# Fitting a minibinder to a HEAT repeat protein

The site on this HEAT repeat protein from Catenibacillus scindens mixes acids, an arginine and histidines with aromatic and aliphatic side chains, mostly on helices. A binder has to cover the nonpolar patches without stranding the charges beside them. All structures and binding effects here are computed, and none has been tested experimentally.

Target sequence: MSKLDKVQKVVHKGKVHELVKLTQDKEEEIRMAAVSGLGEVGGDDGFNALIALLESEDEEIKIAAVKALAIVNNDHAETHLRYLMEHDSNPKIQEAIRKSLSILSKSSH

Starting binder, 77 residues: MDEDDIREIRALLRQMSPRSRERFLFIAADQLYRTTGLDERPPVLPLEEYSDEQLRRLVEAVRDDPIYGPLLARVSR

This is the structural model for those sequences.
């Protein structure tokens, strides 16, 4: 069983705490899968973990968290993304936020 | 939420760093604005410029926020 397969197993079981540990894995592919998995698991714990990752110094982790917030289906995701858009001048981060906000606004009712 | 709760919330917000306090006010104002359907988000004000009623509305807007809800529940019982 590959390490990536282990990540997917953790996602299937909904183990948010284990996914958070995996966001610090040495391999980038594992980190990205773990962040995406937090969005798939969702719930308050998945949402809170993703919001914390928006403070990451790692640009790729930040982008992955922004994308995962579009999946998490939480009513508060938009406002946290808007905050980041106004306080992070990195154009890659801003572009990722615009895409996620577009997804969220289409899903919002 | 009564006046005692609002007083405690003001004290909590005053104890935050300026950045954390601004973040709370921004997020609460944005959430309130979007749930009321207005087209423009109002500017974030210094904490002392909000009336008790304005602050109560901001707090209620984020009562269900998984980040802020638990923090606010420790004040509002």
């Amino acid at each position: 069983m590959s390490k990536l397969d282990k990540v997917q197993k953790v996602v299937h079981k909904g183990k948010v705490h284990e996914l958070v540990k995996l966001t610090q894995d040495k391999e980038e592919e594992i980190r990205m899968a773990a962040v995406s998995g937090l969005g798939e698991v969702g719930g308050d714990d998945g949402f809170n973990a993703l919001i914390a990752l928006l403070e990451s110094e790692d640009e790729e982790i930040k982008i992955a968290a922004v994308k995962a917030l579009a999946i998490v289906n939480n009513d508060h995701a938009e406002t946290h993304l808007r905050y980041l858009m106004e306080h992070d001048s990195n154009p890659k981060i801003q572009e990722a936020i615009r895409k996620s906000l577009s997804i969220l606004s289409k899903s919002s009712h | 939420m009564d006046e005692d709760d609002i007083r405690e919330i003001r004290a909590l917000l005053r104890q935050m760093s300026p950045r954390s306090r601004e973040r709370f006010l921004f997020i609460a104002a944005d959430q309130l604005y979007r749930t009321t359907g207005l087209d423009e988000r109002p500017p974030v004000l210094p904490l002392e410029e909000y009336s008790d009623e304005q602050l109560r509305r901001l707090v209620e807007a984020v009562r269900d926020d998984p980040i802020y809800g638990p923090l606010l529940a420790r004040v509002s019982r």

The binder meets the site with helix 2 and a loop that follows helix 3. Each variant is built on the best design so far and compared with it.

## F26H

Binder F26, on helix 2, packs against target R82, Y83 and E86. Histidine here is predicted to weaken binding, and the variant has no reliable pose. A smaller, more polar ring probably covers this patch less well. Phenylalanine stays.

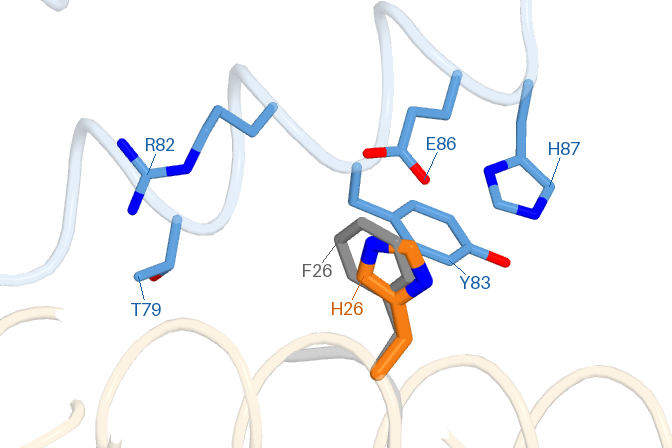
F26H beside target R82, Y83 and E86, with the old side chain gray, the new one orange and target residues blue. In every panel, a dashed line is a polar contact in that particular model; the text goes by what most predictions agree on, which may be fewer bonds.

## R19K/I67A

Binder R19 on helix 2 grazes target Y83, while I67 in the loop packs against target N48, I51 and H80. The pair is predicted to strengthen binding greatly, and both substitutions carry forward. K19 still grazes Y83, A67 hydrogen-bonds to N48 through its backbone, and binder F26 now reaches target H87. Less bulk may let the loop settle, though neither substitution is tested alone.

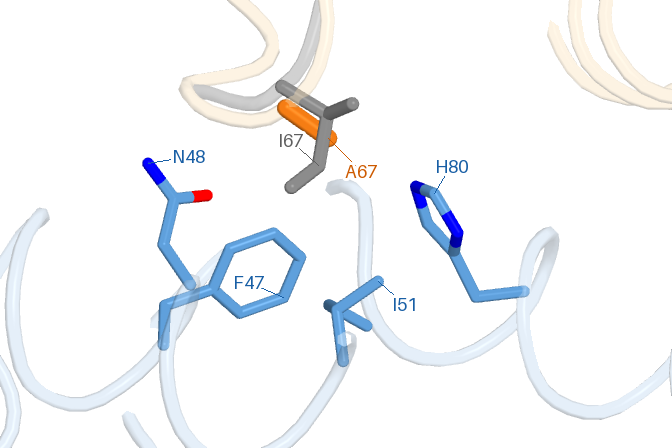
I67A near target N48, I51 and H80.

## F26D/R34I/D65P

On helix 2, F26 lies on target R82, Y83, E86 and H87, and R34 forms a salt bridge with target E78. Loop residue D65 packs against target H76 and hydrogen-bonds to target H80. Replacing all three is predicted to weaken binding sharply, leaving no credible pose. The ring, the positive charge and the hydrogen-bonding carboxylate disappear together, so their shares are unknown.

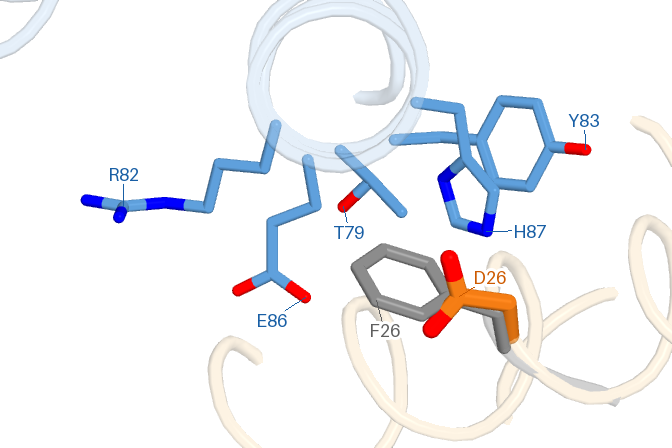
F26D laid onto the earlier design's pose, near target R82, Y83, E86 and H87.

## Q31E

Q31 on helix 2 rests against target H76 and hydrogen-bonds to target T79. Predicted binding is essentially unchanged with glutamate, which is not kept. E31 makes the same contacts, suggesting that acid and amide serve equally at this length.

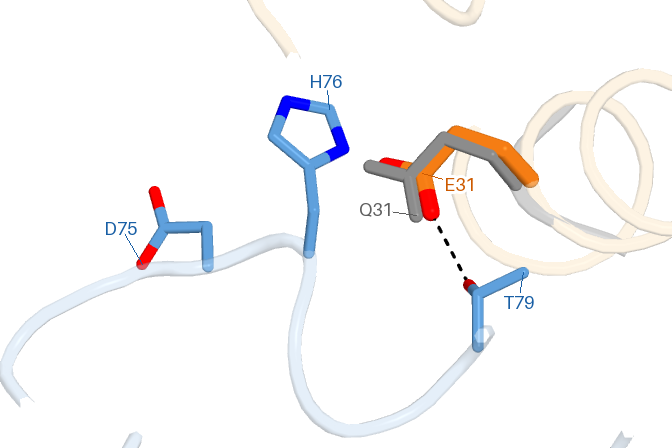
Q31E beside target H76 and T79.

## A61Y/P66G

A61 on helix 3 only brushes target H76. Loop residue P66 packs against target D44 and F47, and its backbone hydrogen-bonds to target N48. This variant is predicted to weaken binding severely and has no dependable pose. Glycine may loosen the loop and uncover F47, or the tyrosine may crowd H76.

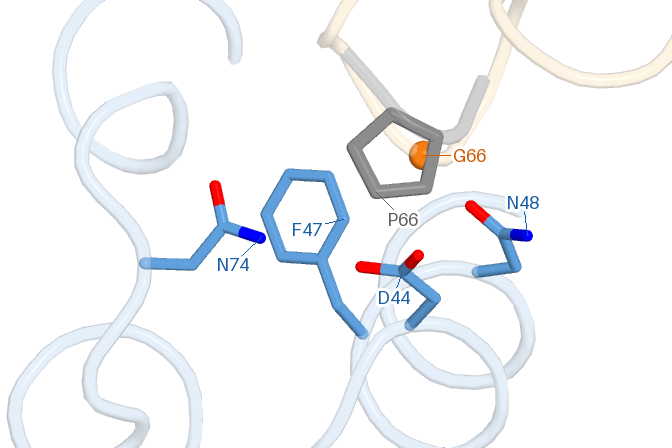
P66G near target D44, F47 and N48.

## Y68L

Binder Y68, in the loop, makes only glancing contact with target H80. Leucine is predicted to weaken binding greatly. L68 has no steady contact with the target, but so small a loss hardly explains the result. The tyrosine may support the loop's shape.

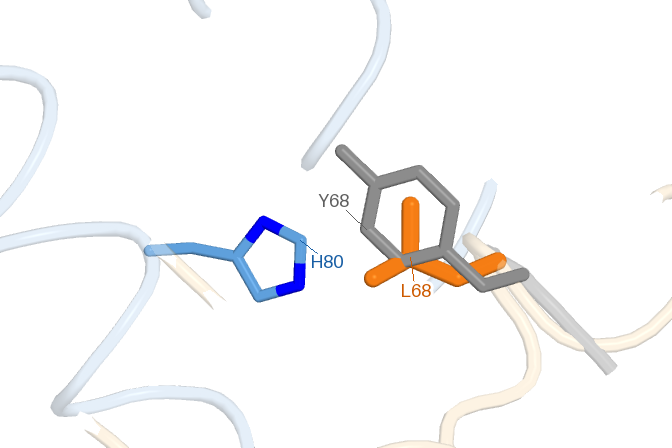
Y68L near target H80.

## D30E/R41M/D65V

D30 on helix 2 hydrogen-bonds to target T79 and packs against target R82. In the binder's loops, R41 pairs with target E86, and D65 engages target H76 and H80. Together the substitutions are predicted to weaken binding substantially, and no reliable pose emerges. Methionine and valine cannot make the salt bridge and side-chain hydrogen bond they replace, which is a plausible cause.

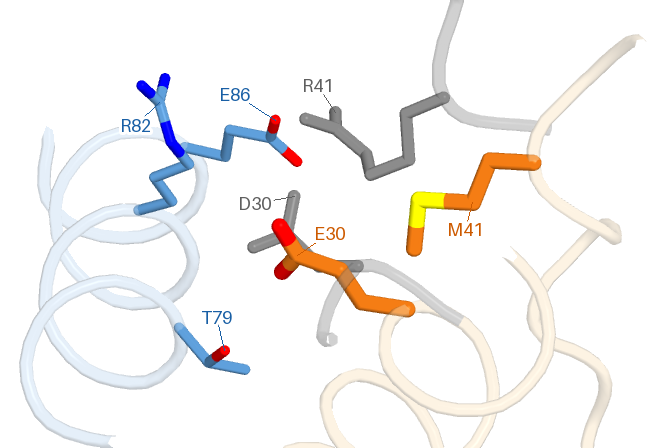
D30E and R41M near target T79, R82 and E86.

## E8S/Q31E/T36A

E8 on helix 1 and T36 on helix 2 have no lasting contact with the target, while Q31 meets target H76 and T79. The combination is predicted to strengthen binding, and all three carry forward. E31 keeps the glutamine's contacts, and S8 and A36 gain none, so the interface offers no explanation. Since Q31E alone was neutral, the other two probably contribute indirectly.

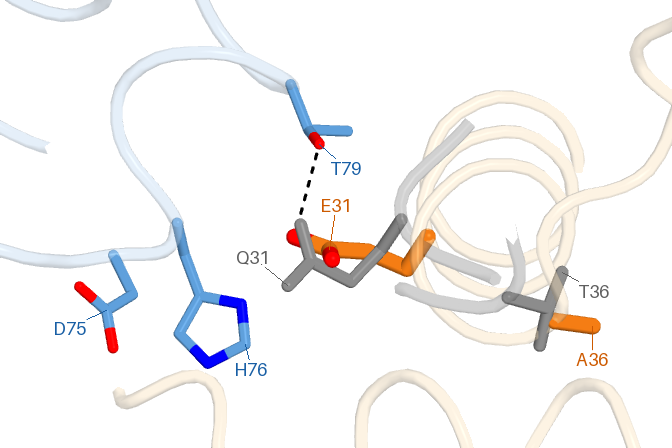
Q31E and T36A, with target D75, H76 and T79.

## F26W/I27V/E31N

Along helix 2, F26 covers target R82, Y83, E86 and H87, I27 packs against target T79, H80 and Y83, and E31 meets target H76 and T79. Predicted binding holds about level, and the variant is not adopted. W26 covers the same patch, V27 retains only H80, and N31 scarcely reaches its partners. A large aromatic evidently fits at 26 and might offset the two shortened side chains.

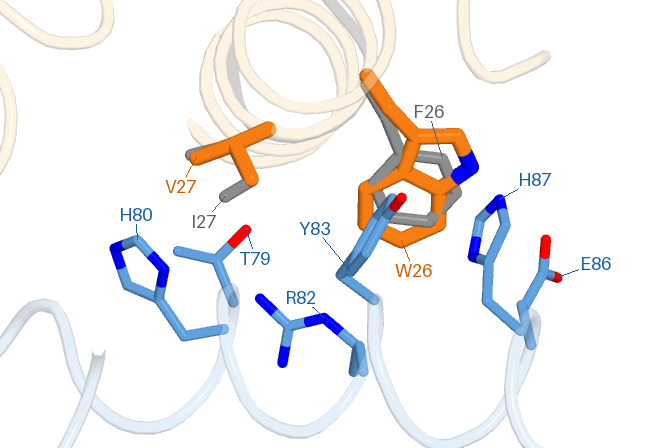
F26W and I27V against target T79, H80, R82, Y83, E86 and H87.

## F26Q/E31D/R34G

These helix 2 substitutions replace the ring over target Y83, the glutamate at target H76 and T79, and the arginine paired with target E78. They are predicted to weaken binding drastically, with no convincing pose. Lost packing, shorter reach and a helix loosened by glycine could all contribute.

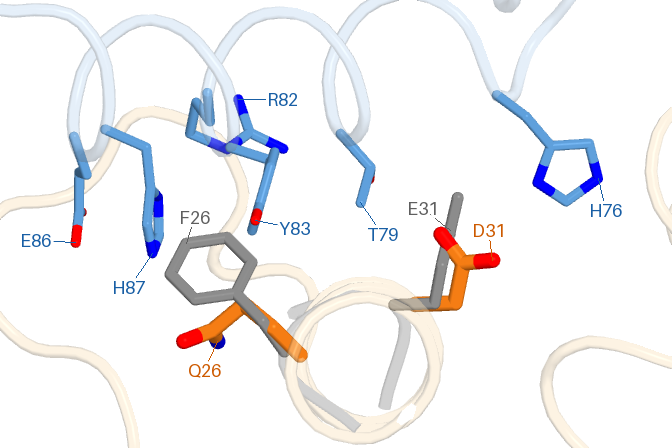
F26Q and E31D laid onto the earlier design's pose, near target H76, T79 and Y83.

## F26Q

Here only F26 changes, at its patch of target R82, Y83, E86 and H87. Glutamine alone is predicted to weaken binding greatly, again without a reliable pose, and could account for the previous result. With histidine unfavorable and tryptophan tolerated, the patch appears to need a broad, largely nonpolar ring.

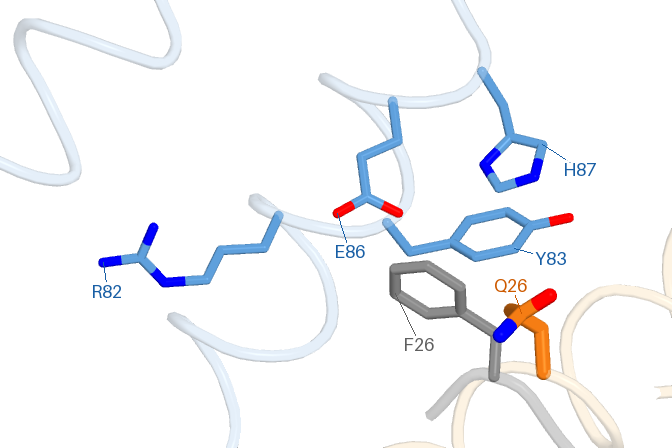
F26Q beside target R82, Y83, E86 and H87.

## I27A/R41H

Binder I27 packs against target T79, H80 and Y83. Binder R41 pairs with target E86, close to the like charge of target R82. The two substitutions are predicted to weaken binding severely, and the pose becomes uncertain. Alanine may leave a gap, while the shorter, mostly neutral histidine is unlikely to preserve the salt bridge.

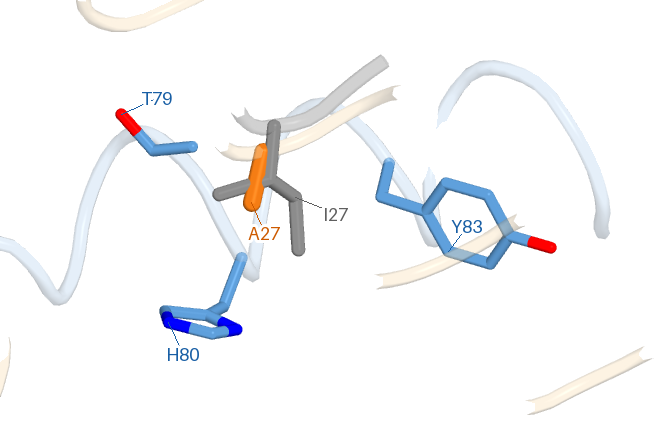
I27A near target T79, H80 and Y83.

## Y33R

Y33 on helix 2 makes no steady contact with the target. Arginine is predicted to strengthen binding greatly and carries forward. R33 forms a salt bridge with target E78 and packs against target R82, while binder R34 now packs against target D75 and E78. The new charge pair probably outweighs both repulsion from R82 and the hydrogen bonds that binder D30 and E31 lose to target T79.

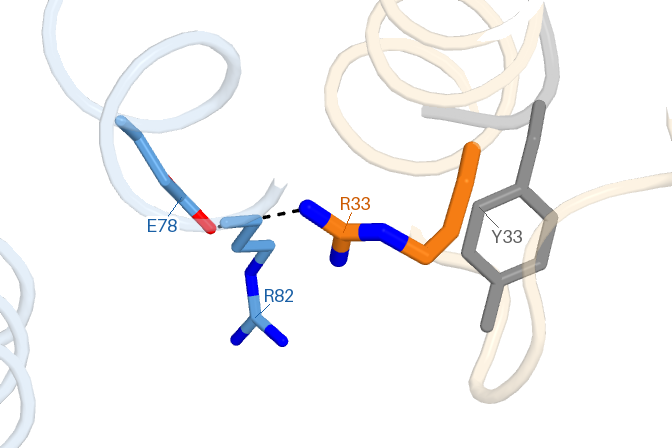
Y33R beside target E78 and R82.

## D30E/E31Q

On helix 2, D30 packs against target T79 and R82, and E31 against target H76 and T79. This pair makes little difference to predicted binding and is not kept. Q31 preserves the glutamate's contacts. E30 forms a salt bridge with R82 but also approaches target E78, so attraction and repulsion may cancel.

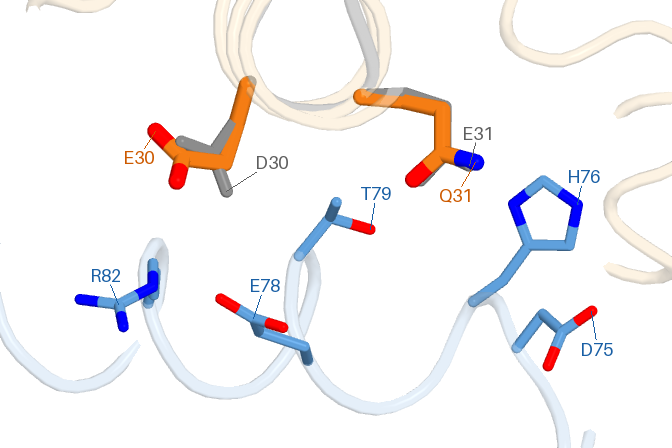
D30E and E31Q near target H76, E78, T79 and R82.

## D30L/D65E

Binder D30 sits against target T79 and R82, while D65 hydrogen-bonds to target H80 and, through its backbone, to target H76. The variant is predicted to weaken binding considerably. L30 adds packing against target Y83, but binder F26 and R33 lose their packing on R82, and binder E22 loses its hydrogen bond to target H87. E65 keeps the bond to H80 but not the one to H76. Leucine may suit the charged surroundings poorly, or the longer glutamate may displace the loop.

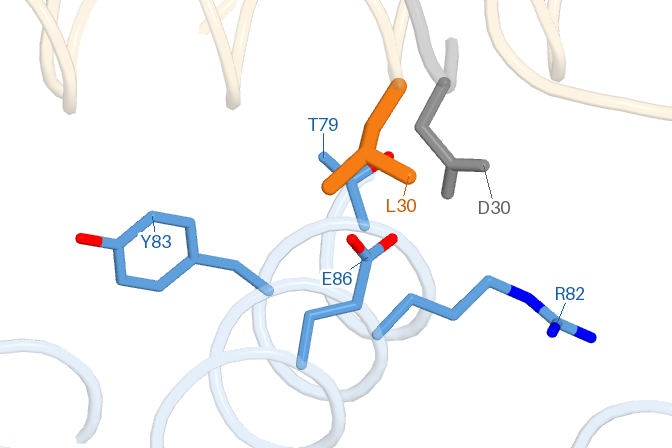
D30L near target T79, R82 and Y83.

## E31D/D65N/A67E

Binder E31 rests on target H76 and T79, D65 hydrogen-bonds to target H76 and H80, and the A67 backbone bonds to target N48. These substitutions are predicted to weaken binding greatly. D31 hydrogen-bonds to both partners, N65 keeps the aspartate's contacts, and E67 adds packing against H80, so the local contacts do not explain the loss. Removing the charge at 65 or burying one at 67 may be costly.

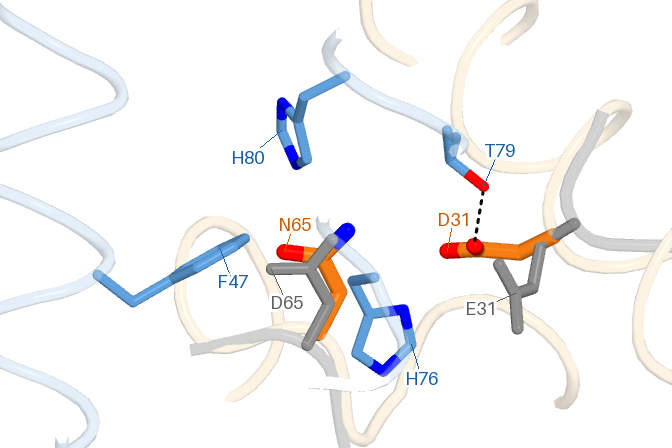
D65N and E31D near target H76, T79 and H80.

## R23P/F26L/I27V

On helix 2, R23 pairs with target E55, and R23, F26 and I27 all pack against target Y83. The variant is predicted to weaken binding sharply and has no trustworthy pose. Proline removes the charge and may distort the helix, while leucine and valine offer less packing surface.

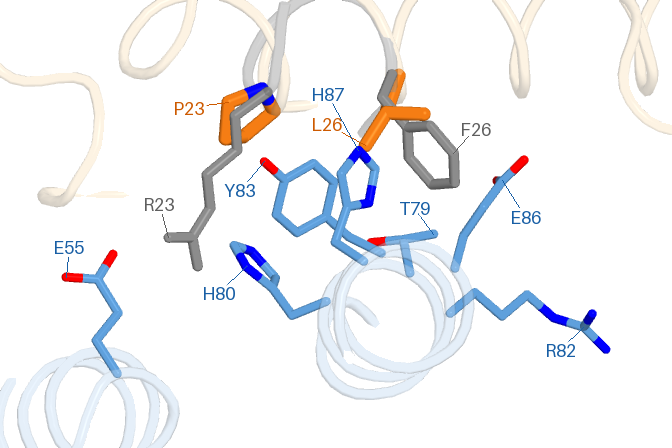
F26L and R23P laid onto the earlier design's pose, near target E55 and Y83.

## The resulting design

The best design overall carries E8S/R19K/Q31E/Y33R/T36A/I67A. It has a confidently modeled interface and is predicted to bind much more strongly than the start.

Final binder: MDEDDIRSIRALLRQMSPKSRERFLFIAADELRRTAGLDERPPVLPLEEYSDEQLRRLVEAVRDDPAYGPLLARVSR

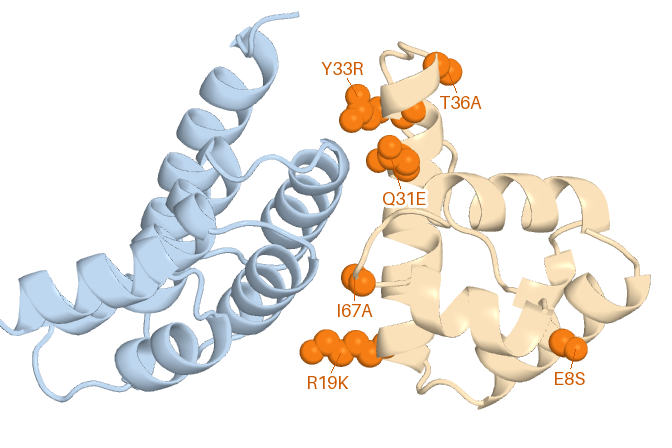
The final complex, with the target pale blue, the binder pale orange and side chains that differ from the start as orange spheres.

## What this target wants

The predictions favor a large aromatic at binder position 26, over target R82, Y83, E86 and H87, with an aliphatic neighbor at 27 against target H80 and Y83. Around this core they favor arginine at 33, facing target E78. Binder R23, R34 and R41 also meet target acids, though their support comes from modeled contacts and combined substitutions. Position 30 accommodates either acid, and 31 takes glutamate or glutamine.

In the binder's loop, the favored arrangement is D65 against target H76 and H80, P66 on target F47, a small residue at 67 near target N48, and tyrosine at 68. The clearest things to avoid are smaller polar residues at 26 and leucine at 68. Every variant that replaces D65, P66 or R41 is also predicted to bind much more weakly, although none of those changes is tested alone.